Researcher: The target is human protein Hikeshi (HIKESHI): MFGCLVAGRLVQTAAQQVAEDKFVFDLPDYESINHVVVFMLGTIPFPEGMGGSVYFSYPDSNGMPVWQLLGFVTNGKPSAIFKISGLKSGEGSQHPFGAMNIVRTPSVAQIGISVELLDSMAQQTPVGNAAVSSVDSFTQFTQKMLDNFYNFASSFAVSQAQMTPSPSEMFIPANVVLKWYENFQRRLAQNPLFW

The starting minibinder is: SVEELAEEIRLALEYVQRIYERAKKLLEQGDVEKALRRLQLAYKWAKIALLRAQELGLTELIEEAQELIQQIEELMEKIRESQ

Structure prediction before any mutation:
């Protein structure tokens, strides 16, 4: 279902289920982490009409967990990169992980994934440091290119172990993402505005 | 590998089973609406897991998914009959 990747660390693929619709990855030594990749492994997608709201949790100055909405993963966008280095002193977000049995160790942060209806997710606003707002077509192109590049990189780290037996289904089959990346590069070289 | 795909399906079925047990507990507490929402989520994921296990020919996981689906359907039917 879910994966979590930090540069220089082993990928995590076994989220702890803390509620029926809520899943958590621990991030030890979180103060050394600048970016985190959250992604769908590709075999088990979200049910139709649902997706994942992605949260980051760290201790505040009183040692209490602070949760911040980073953004979203969906079947249409099954992987995302979040910048967390600027969030470690940020203001908390409204979140669904309240009194869950999440035991906090002082140097450990958490990534939370809440499985929700897409309509409910559309009403949520991520923290500004974690997401890029699209305000024009150049920004929109840059966001699409970054999303596609990071989707390729993260899927390659996970799906390279899976690509050899057979292609997975359409949501994120590793070879489809690789072929798309190669085609995107070729098309962009021919026409930088083809998007 | 097939083993990695099978492990992902197995983990999903473990999640579905926990959702099912939570729904049973909610029903015992009289919270029919919350129980039904959990069962609908469990059902959707169990059907996906079954489809993936069938595509890979993973007989044990097919049987596990089918059993969970039957349990979920039976409990949803009991809720429908009690309304």
């Amino acid at each position: 279902m879910f994966g979590c990747l930090v540069a220089g660390r082993l990928v995590q693929t076994a989220a702890q289920q803390v509620a029926e619709d809520k899943f958590v990855f621990d991030l030890p030594d979180y103060e050394s982490i600048n970016h985190v990749v959250v992604f769908m492994l590709g075999t088990i997608p979200f049910p139709e009409g649902m997706g994942g709201s992605v949260y980051f949790s760290y201790p505040d100055s009183n040692g209490m967990p602070v949760w911040q909405l980073l953004g979203f993963v969906t079947n249409g966008k099954p992987s995302a990169i979040f910048k967390i280095s600027g969030l470690k002193s940020g203001e908390g977000s409204q979140h669904p992980f309240g009194a869950m049995n999440i035991v906090r160790t002082p140097s450990v942060a958490q990534i939370g994934i809440s499985v929700e209806l897409l309509d409910s997710m559309a009403q949520q606003t991520p923290v500004g440091n974690a997401a890029v707002s699209s305000v024009d077509s150049f920004t929109q192109f840059t966001q699409k290119m970054l999303d596609n590049f990071y989707n390729f990189a993260s899927s390659f780290a996970v799906s390279q172990a899976q690509m050899t037996p057979s292609p997975s289904e359409m949501f994120i089959p590793a070879n489809v993402v690789l072929k798309w990346y190669e085609n995107f590069q070729r098309r962009l070289a021919q026409n930088p505005l083809f998007w | 590998s097939v083993e990695e795909l099978a492990e992902e399906i197995r983990l999903a079925l473990e999640y579905v089973q926990r959702i099912y047990e939570r729904a049973k507990k909610l029903l015992e507490q009289g919270d029919v609406e919350k129980a039904l929402r959990r069962l609908q989520l469990a059902y959707k994921w169990a059907k996906i897991a079954l489809l993936r296990a069938q595509e890979l020919g993973l007989t044990e996981l097919i049987e596990e998914a089918q059993e969970l689906i039957q349990q979920i359907e039976e409990l949803m039917e009991k809720i429908r009959e009690s309304q």

Modeller: All structures and binding outcomes here are computed predictions, so experiments might show something different.

Researcher: Is the E8V+I9L variant predicted to out-bind the starting design?

Modeller: No, it falls far short. On the binder's first helix, E8 hydrogen-bonds to the backbone of target M1, T43 and I44 and to the T43 side chain, while binder I9 rests against T43. The variant cannot be placed reliably on the target. Valine's side chain cannot form those bonds, a likely cause, although I9L may contribute.

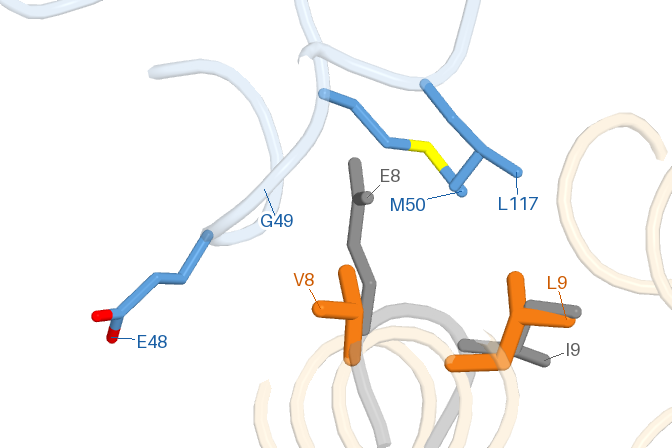
E8V+I9L is shown near target E48, G49, M50 and L117 (blue), with old side chains gray, new ones orange and the old binder overlaid on the new placement. In every panel, a dashed line is a polar contact in that particular model; the text counts only contacts that most of the models share.

Researcher: Would ordering R38E+K44L be expected to give me a better binder?

Modeller: No, a far worse one. On the binder's second helix, R38 forms a salt bridge with target E20, and K44 lies against target P47. With both mutated, no dependable binding arrangement emerges. Glutamate at 38 may repel target E20, but its effect cannot be separated from that of K44L.

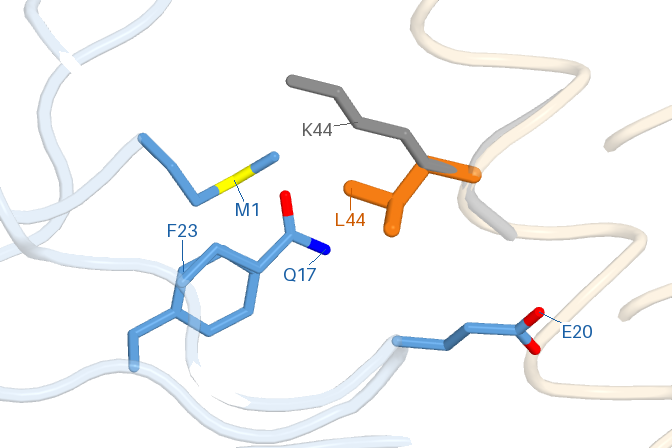
K44L is shown with target M1, Q17, E20 and F23, with the old binder overlaid on the new placement.

Researcher: Is R22Y+L51E modelled as a weaker or stronger partner?

Modeller: Slightly stronger, it appears, and it becomes the incumbent. Binder R22 only grazes target E20, whereas tyrosine settles against it. Binder position 51 has no lasting target contact before or after. The broad ring may add useful contact surface, though either mutation could account for the gain.

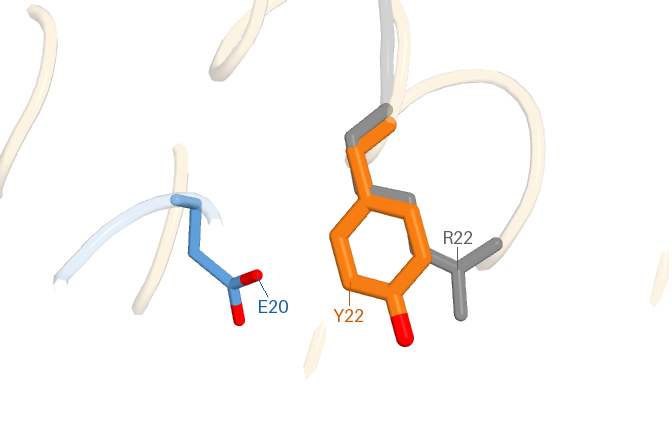
R22Y is shown with target E20.

Researcher: Can L11N+Y22N out-bind the incumbent in the predictions?

Modeller: No, it falls short. Binder L11 sits against target A14, while asparagine there only brushes target T13. Binder N22 keeps the contact with target E20 and adds a hydrogen bond to it. Elsewhere, binder R18 gains a hydrogen bond to the target's Q17 backbone, and binder E8 loses its bond to M1. The new polar bonds may not repay these losses, since polar groups must give up water to pair.

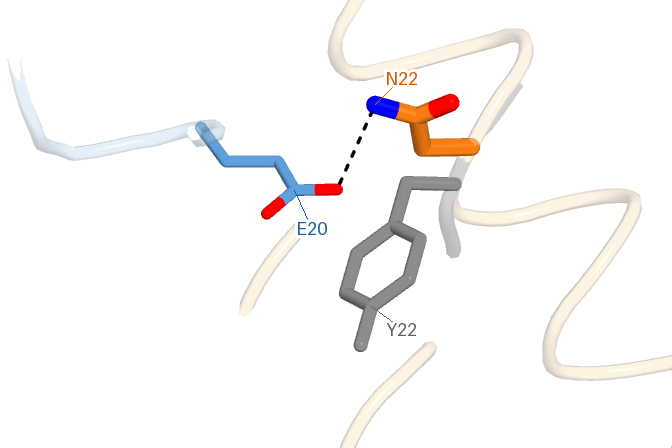
Y22N is shown with target E20.

Researcher: Would E14Y+Y22R give me a better predicted binder than I have now?

Modeller: Yes, a better binder, and the new incumbent. Binder E14 skims target Q17, but Y14 has no persistent target contact, and restoring R22 gives up the ring's contact with target E20. Meanwhile, binder R18 gains a hydrogen bond to the target's Q17 backbone, and binder L41 reaches E20. The benefit may therefore be indirect. The design now carries E14Y+L51E.

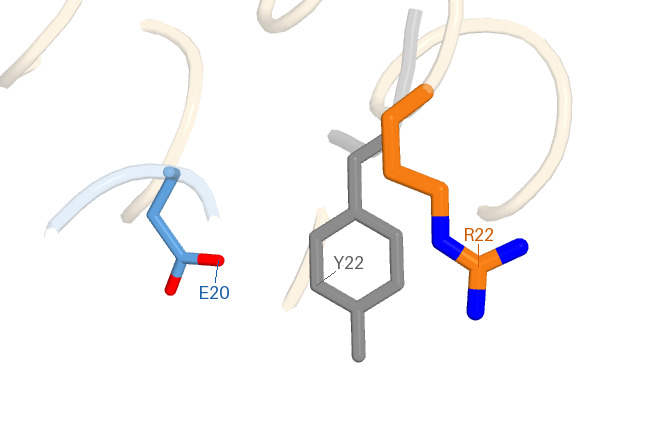
Y22R is shown with target E20.

Researcher: Is Y14E+R37M a weaker or stronger partner for the target?

Modeller: Much weaker, by prediction. Neither binder Y14 nor R37 holds a target contact; afterwards, E14 just brushes target Q17 and M37 remains unengaged. Binder R18 loses its bond to Q17, and binder L41 leaves target E20. This undoes the recently gained contacts, but does not show which mutation is responsible.

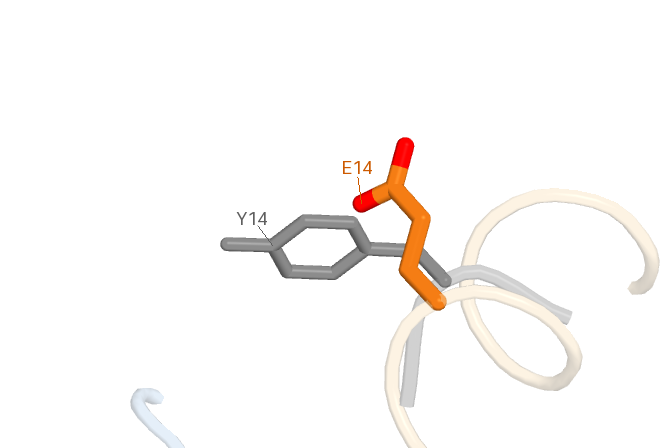
Y14E is shown, with no target residue near enough to draw.

Researcher: Can Y15S+L41Y+I48F+A49L be expected to out-bind the incumbent?

Modeller: No, it falls far short, with no trustworthy placement on the target. Binder Y15 nestles against target M1, Q17 and F23 and hydrogen-bonds to the A15 backbone. Binder L41 meets target E20, D21 and M50, binder I48 covers target I44, P45 and P47, and binder A49 grazes I44. Removing a ring while enlarging three side chains plausibly leaves a hollow in one place and crowding in another.

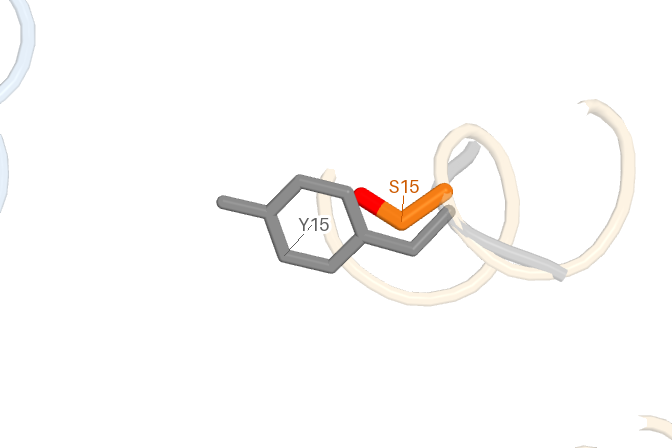
Y15S is shown with the old binder overlaid on the new placement and no target residue near enough to draw.

Researcher: Would ordering Y14Q alone give me a better binder?

Modeller: No, a worse one, the prediction says. Neither side chain holds on to the target, yet binder R18 loses its bond to target Q17 and binder L41 its contact with target E20. This single mutation shows that tyrosine is preferred to glutamine in this incumbent, perhaps through an effect on how nearby side chains sit.

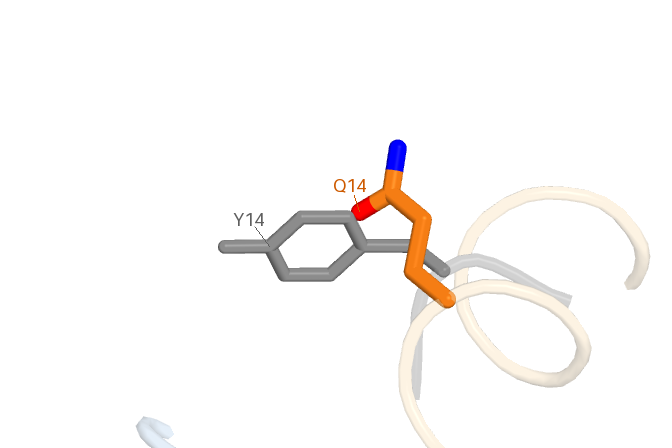
Y14Q is shown, with no target residue within drawing range.

Researcher: Is Y14E+K44R computed to be a weaker or stronger partner?

Modeller: Far weaker, it appears. Binder position 14 stays without a stable contact, and R44 leans on target P47 as lysine does. Binder L41 loses its contact with target E20, but such modest changes do not explain so large a drop.

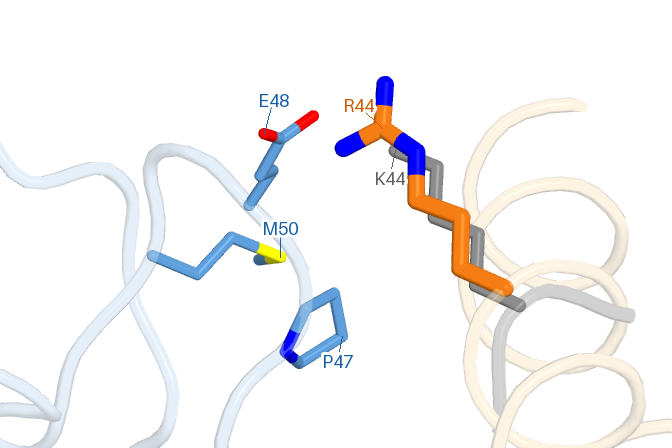
K44R is shown with target P47, E48 and M50.

Researcher: Can Y15W+R52T out-bind the incumbent?

Modeller: No, it is predicted to fall far short, and its position on the target becomes uncertain. Binder R52 hydrogen-bonds to the target's T43 backbone and lies along T43 and I44, which threonine is probably too short to do. Tryptophan may also fit poorly where binder Y15 meets target M1, Q17 and F23. Either could be to blame.

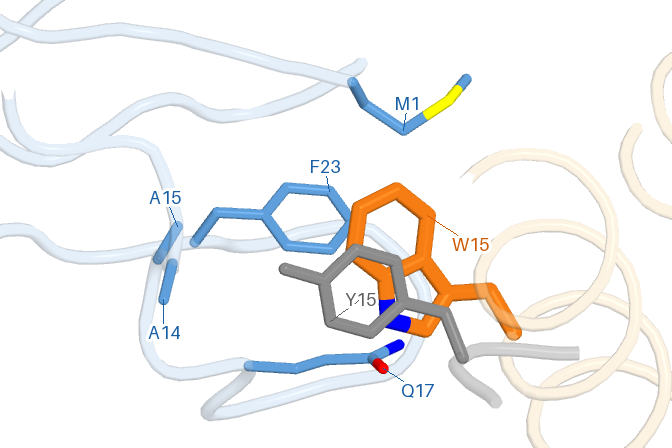
Y15W is shown with target M1, A14, A15, Q17 and F23.

Researcher: Would ordering L11R+Y14E+R38A+K47R improve on my predicted binding?

Modeller: Yes, by a large margin, and it becomes the incumbent. Binder R11 keeps leucine's contact with target A14, plausibly through its long hydrocarbon stem. Binder A38 still touches target E20 but has no salt bridge, and binder L41 loses its E20 contact. Binder positions 14 and 47 remain free of lasting contacts. None of this explains the gain or singles out a mutation. It does show that Y14 and the salt bridge are dispensable in this combination, although Y14E appears in two earlier losing variants.

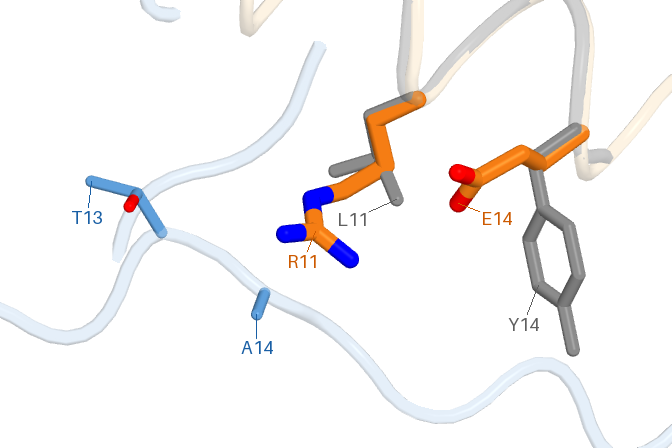
L11R+Y14E is shown with target T13 and A14.

Researcher: Is Y15W+R47K a weaker or stronger partner?

Modeller: Far weaker, as modelled. Binder W15 still meets target M1, Q17 and F23, but lacks tyrosine's hydrogen bond to the A15 backbone. Binder E8 also loses its bonds to the backbone of target M1 and I44, and its close fit against I44. New contacts do not compensate: binder L5 meets target T43, while target E20 gains a contact with binder L41 and a salt bridge with binder R22. Binder position 47 stays unengaged, so I suspect the larger ring disturbs the fit.

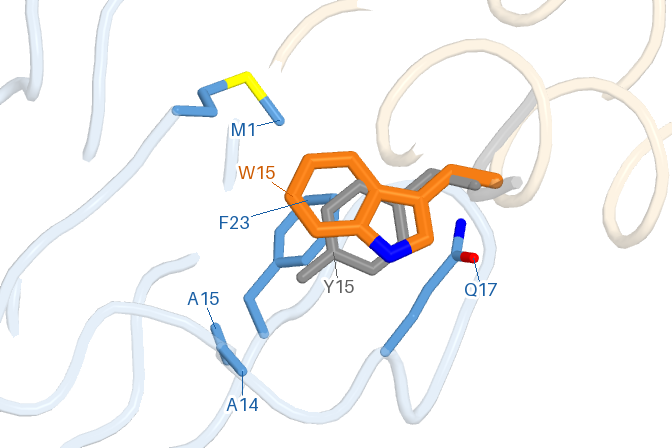
Y15W is shown among target M1, A14, A15, Q17 and F23.

Researcher: Can R22H+R47K out-bind the incumbent?

Modeller: No, the prediction is roughly a tie, so the incumbent stays. Binder H22, like arginine, only skims target E20, and position 47 still has no stable contact. Binder R52 adds a contact with target I44. Unless these mutations cancel out, R47K is tolerated, which points toward Y15W as the previous variant's problem.

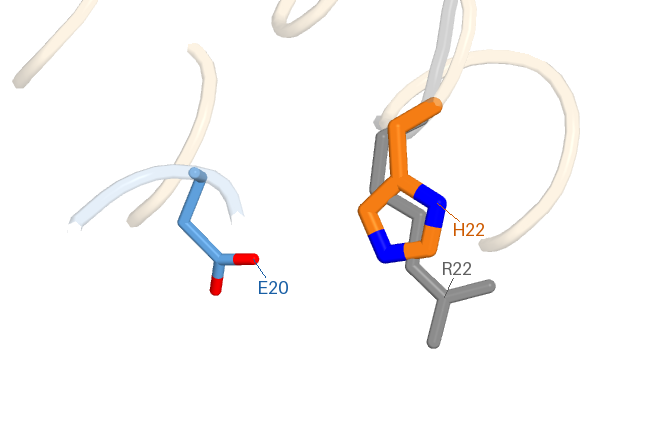
R22H is shown with target E20.

Researcher: Would A12V+I19L be expected to give me a better binder?

Modeller: No, a far worse one, without a reliable bound arrangement. Binder A12 tucks against target M1 and I44, and binder I19 against target E20. Valine is bulkier and less suited to helices than alanine, so it may push the surfaces apart, though leucine's different branching at 19 could also matter.

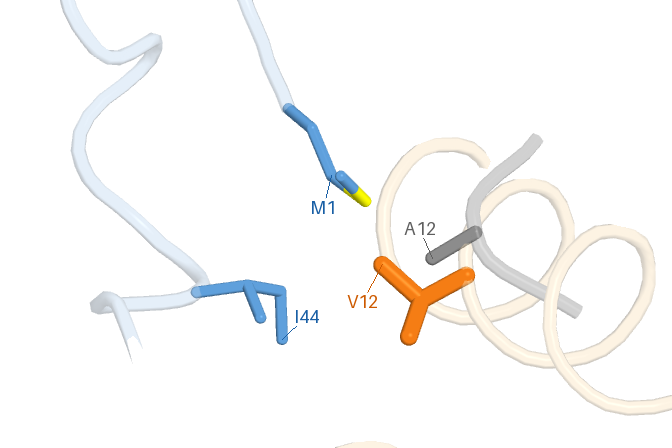
A12V is shown with target M1 and I44.

Researcher: Which design comes out best overall?

Modeller: The one carrying L11R+R38A+K47R+L51E relative to the start. Its predicted binding is far better, and its interface is modelled with confidence: SVEELAEEIRRALEYVQRIYERAKKLLEQGDVEKALRALQLAYKWARIALERAQELGLTELIEEAQELIQQIEELMEKIRESQ

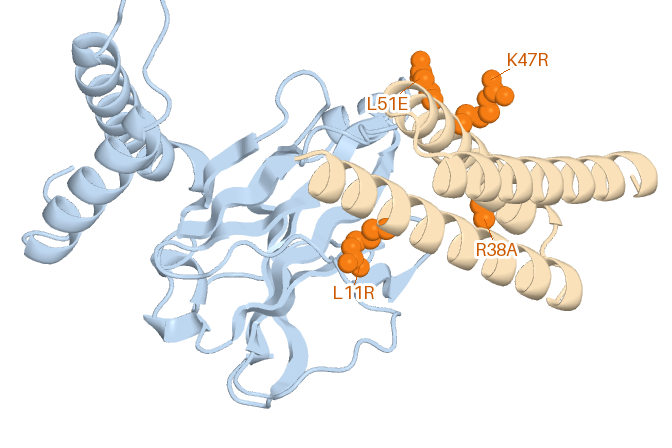
The whole final complex shows the target in pale blue and the binder in pale orange, with side chains that differ from the start as orange spheres.

Researcher: What does this target want from a binder?

Modeller: The predictions favor hydrogen bonds to the target's loop backbone, surrounded by closely fitted nonpolar contacts. Binder E8 supplies a carboxylate for target M1, T43 and I44, and binder R52 a long donor reaching T43. Binder Y15 and W45 each offer a ring that can also hydrogen-bond: both meet target M1 and F23, with Y15 bonding to the backbone of target A15 and W45 to that of target P45. W45 also touches target P47 and V115, though no variant tests it.

Around these, the favored binder keeps a small A12, aliphatic I9, I19, L41 and I48, and K44 against target P47. Arginine at 11, alanine at 38 and arginine at 47 are favored as a set, alongside glutamate at 14. Extra polar bonds to target E20 do not guarantee improvement.

The predictions argue against replacing binder E8 or Y15, shortening R52, adding bulk at 12, 41, 48 or 49, or placing a negative charge at 38. These warnings all come from combined mutations, so each position's share remains an inference.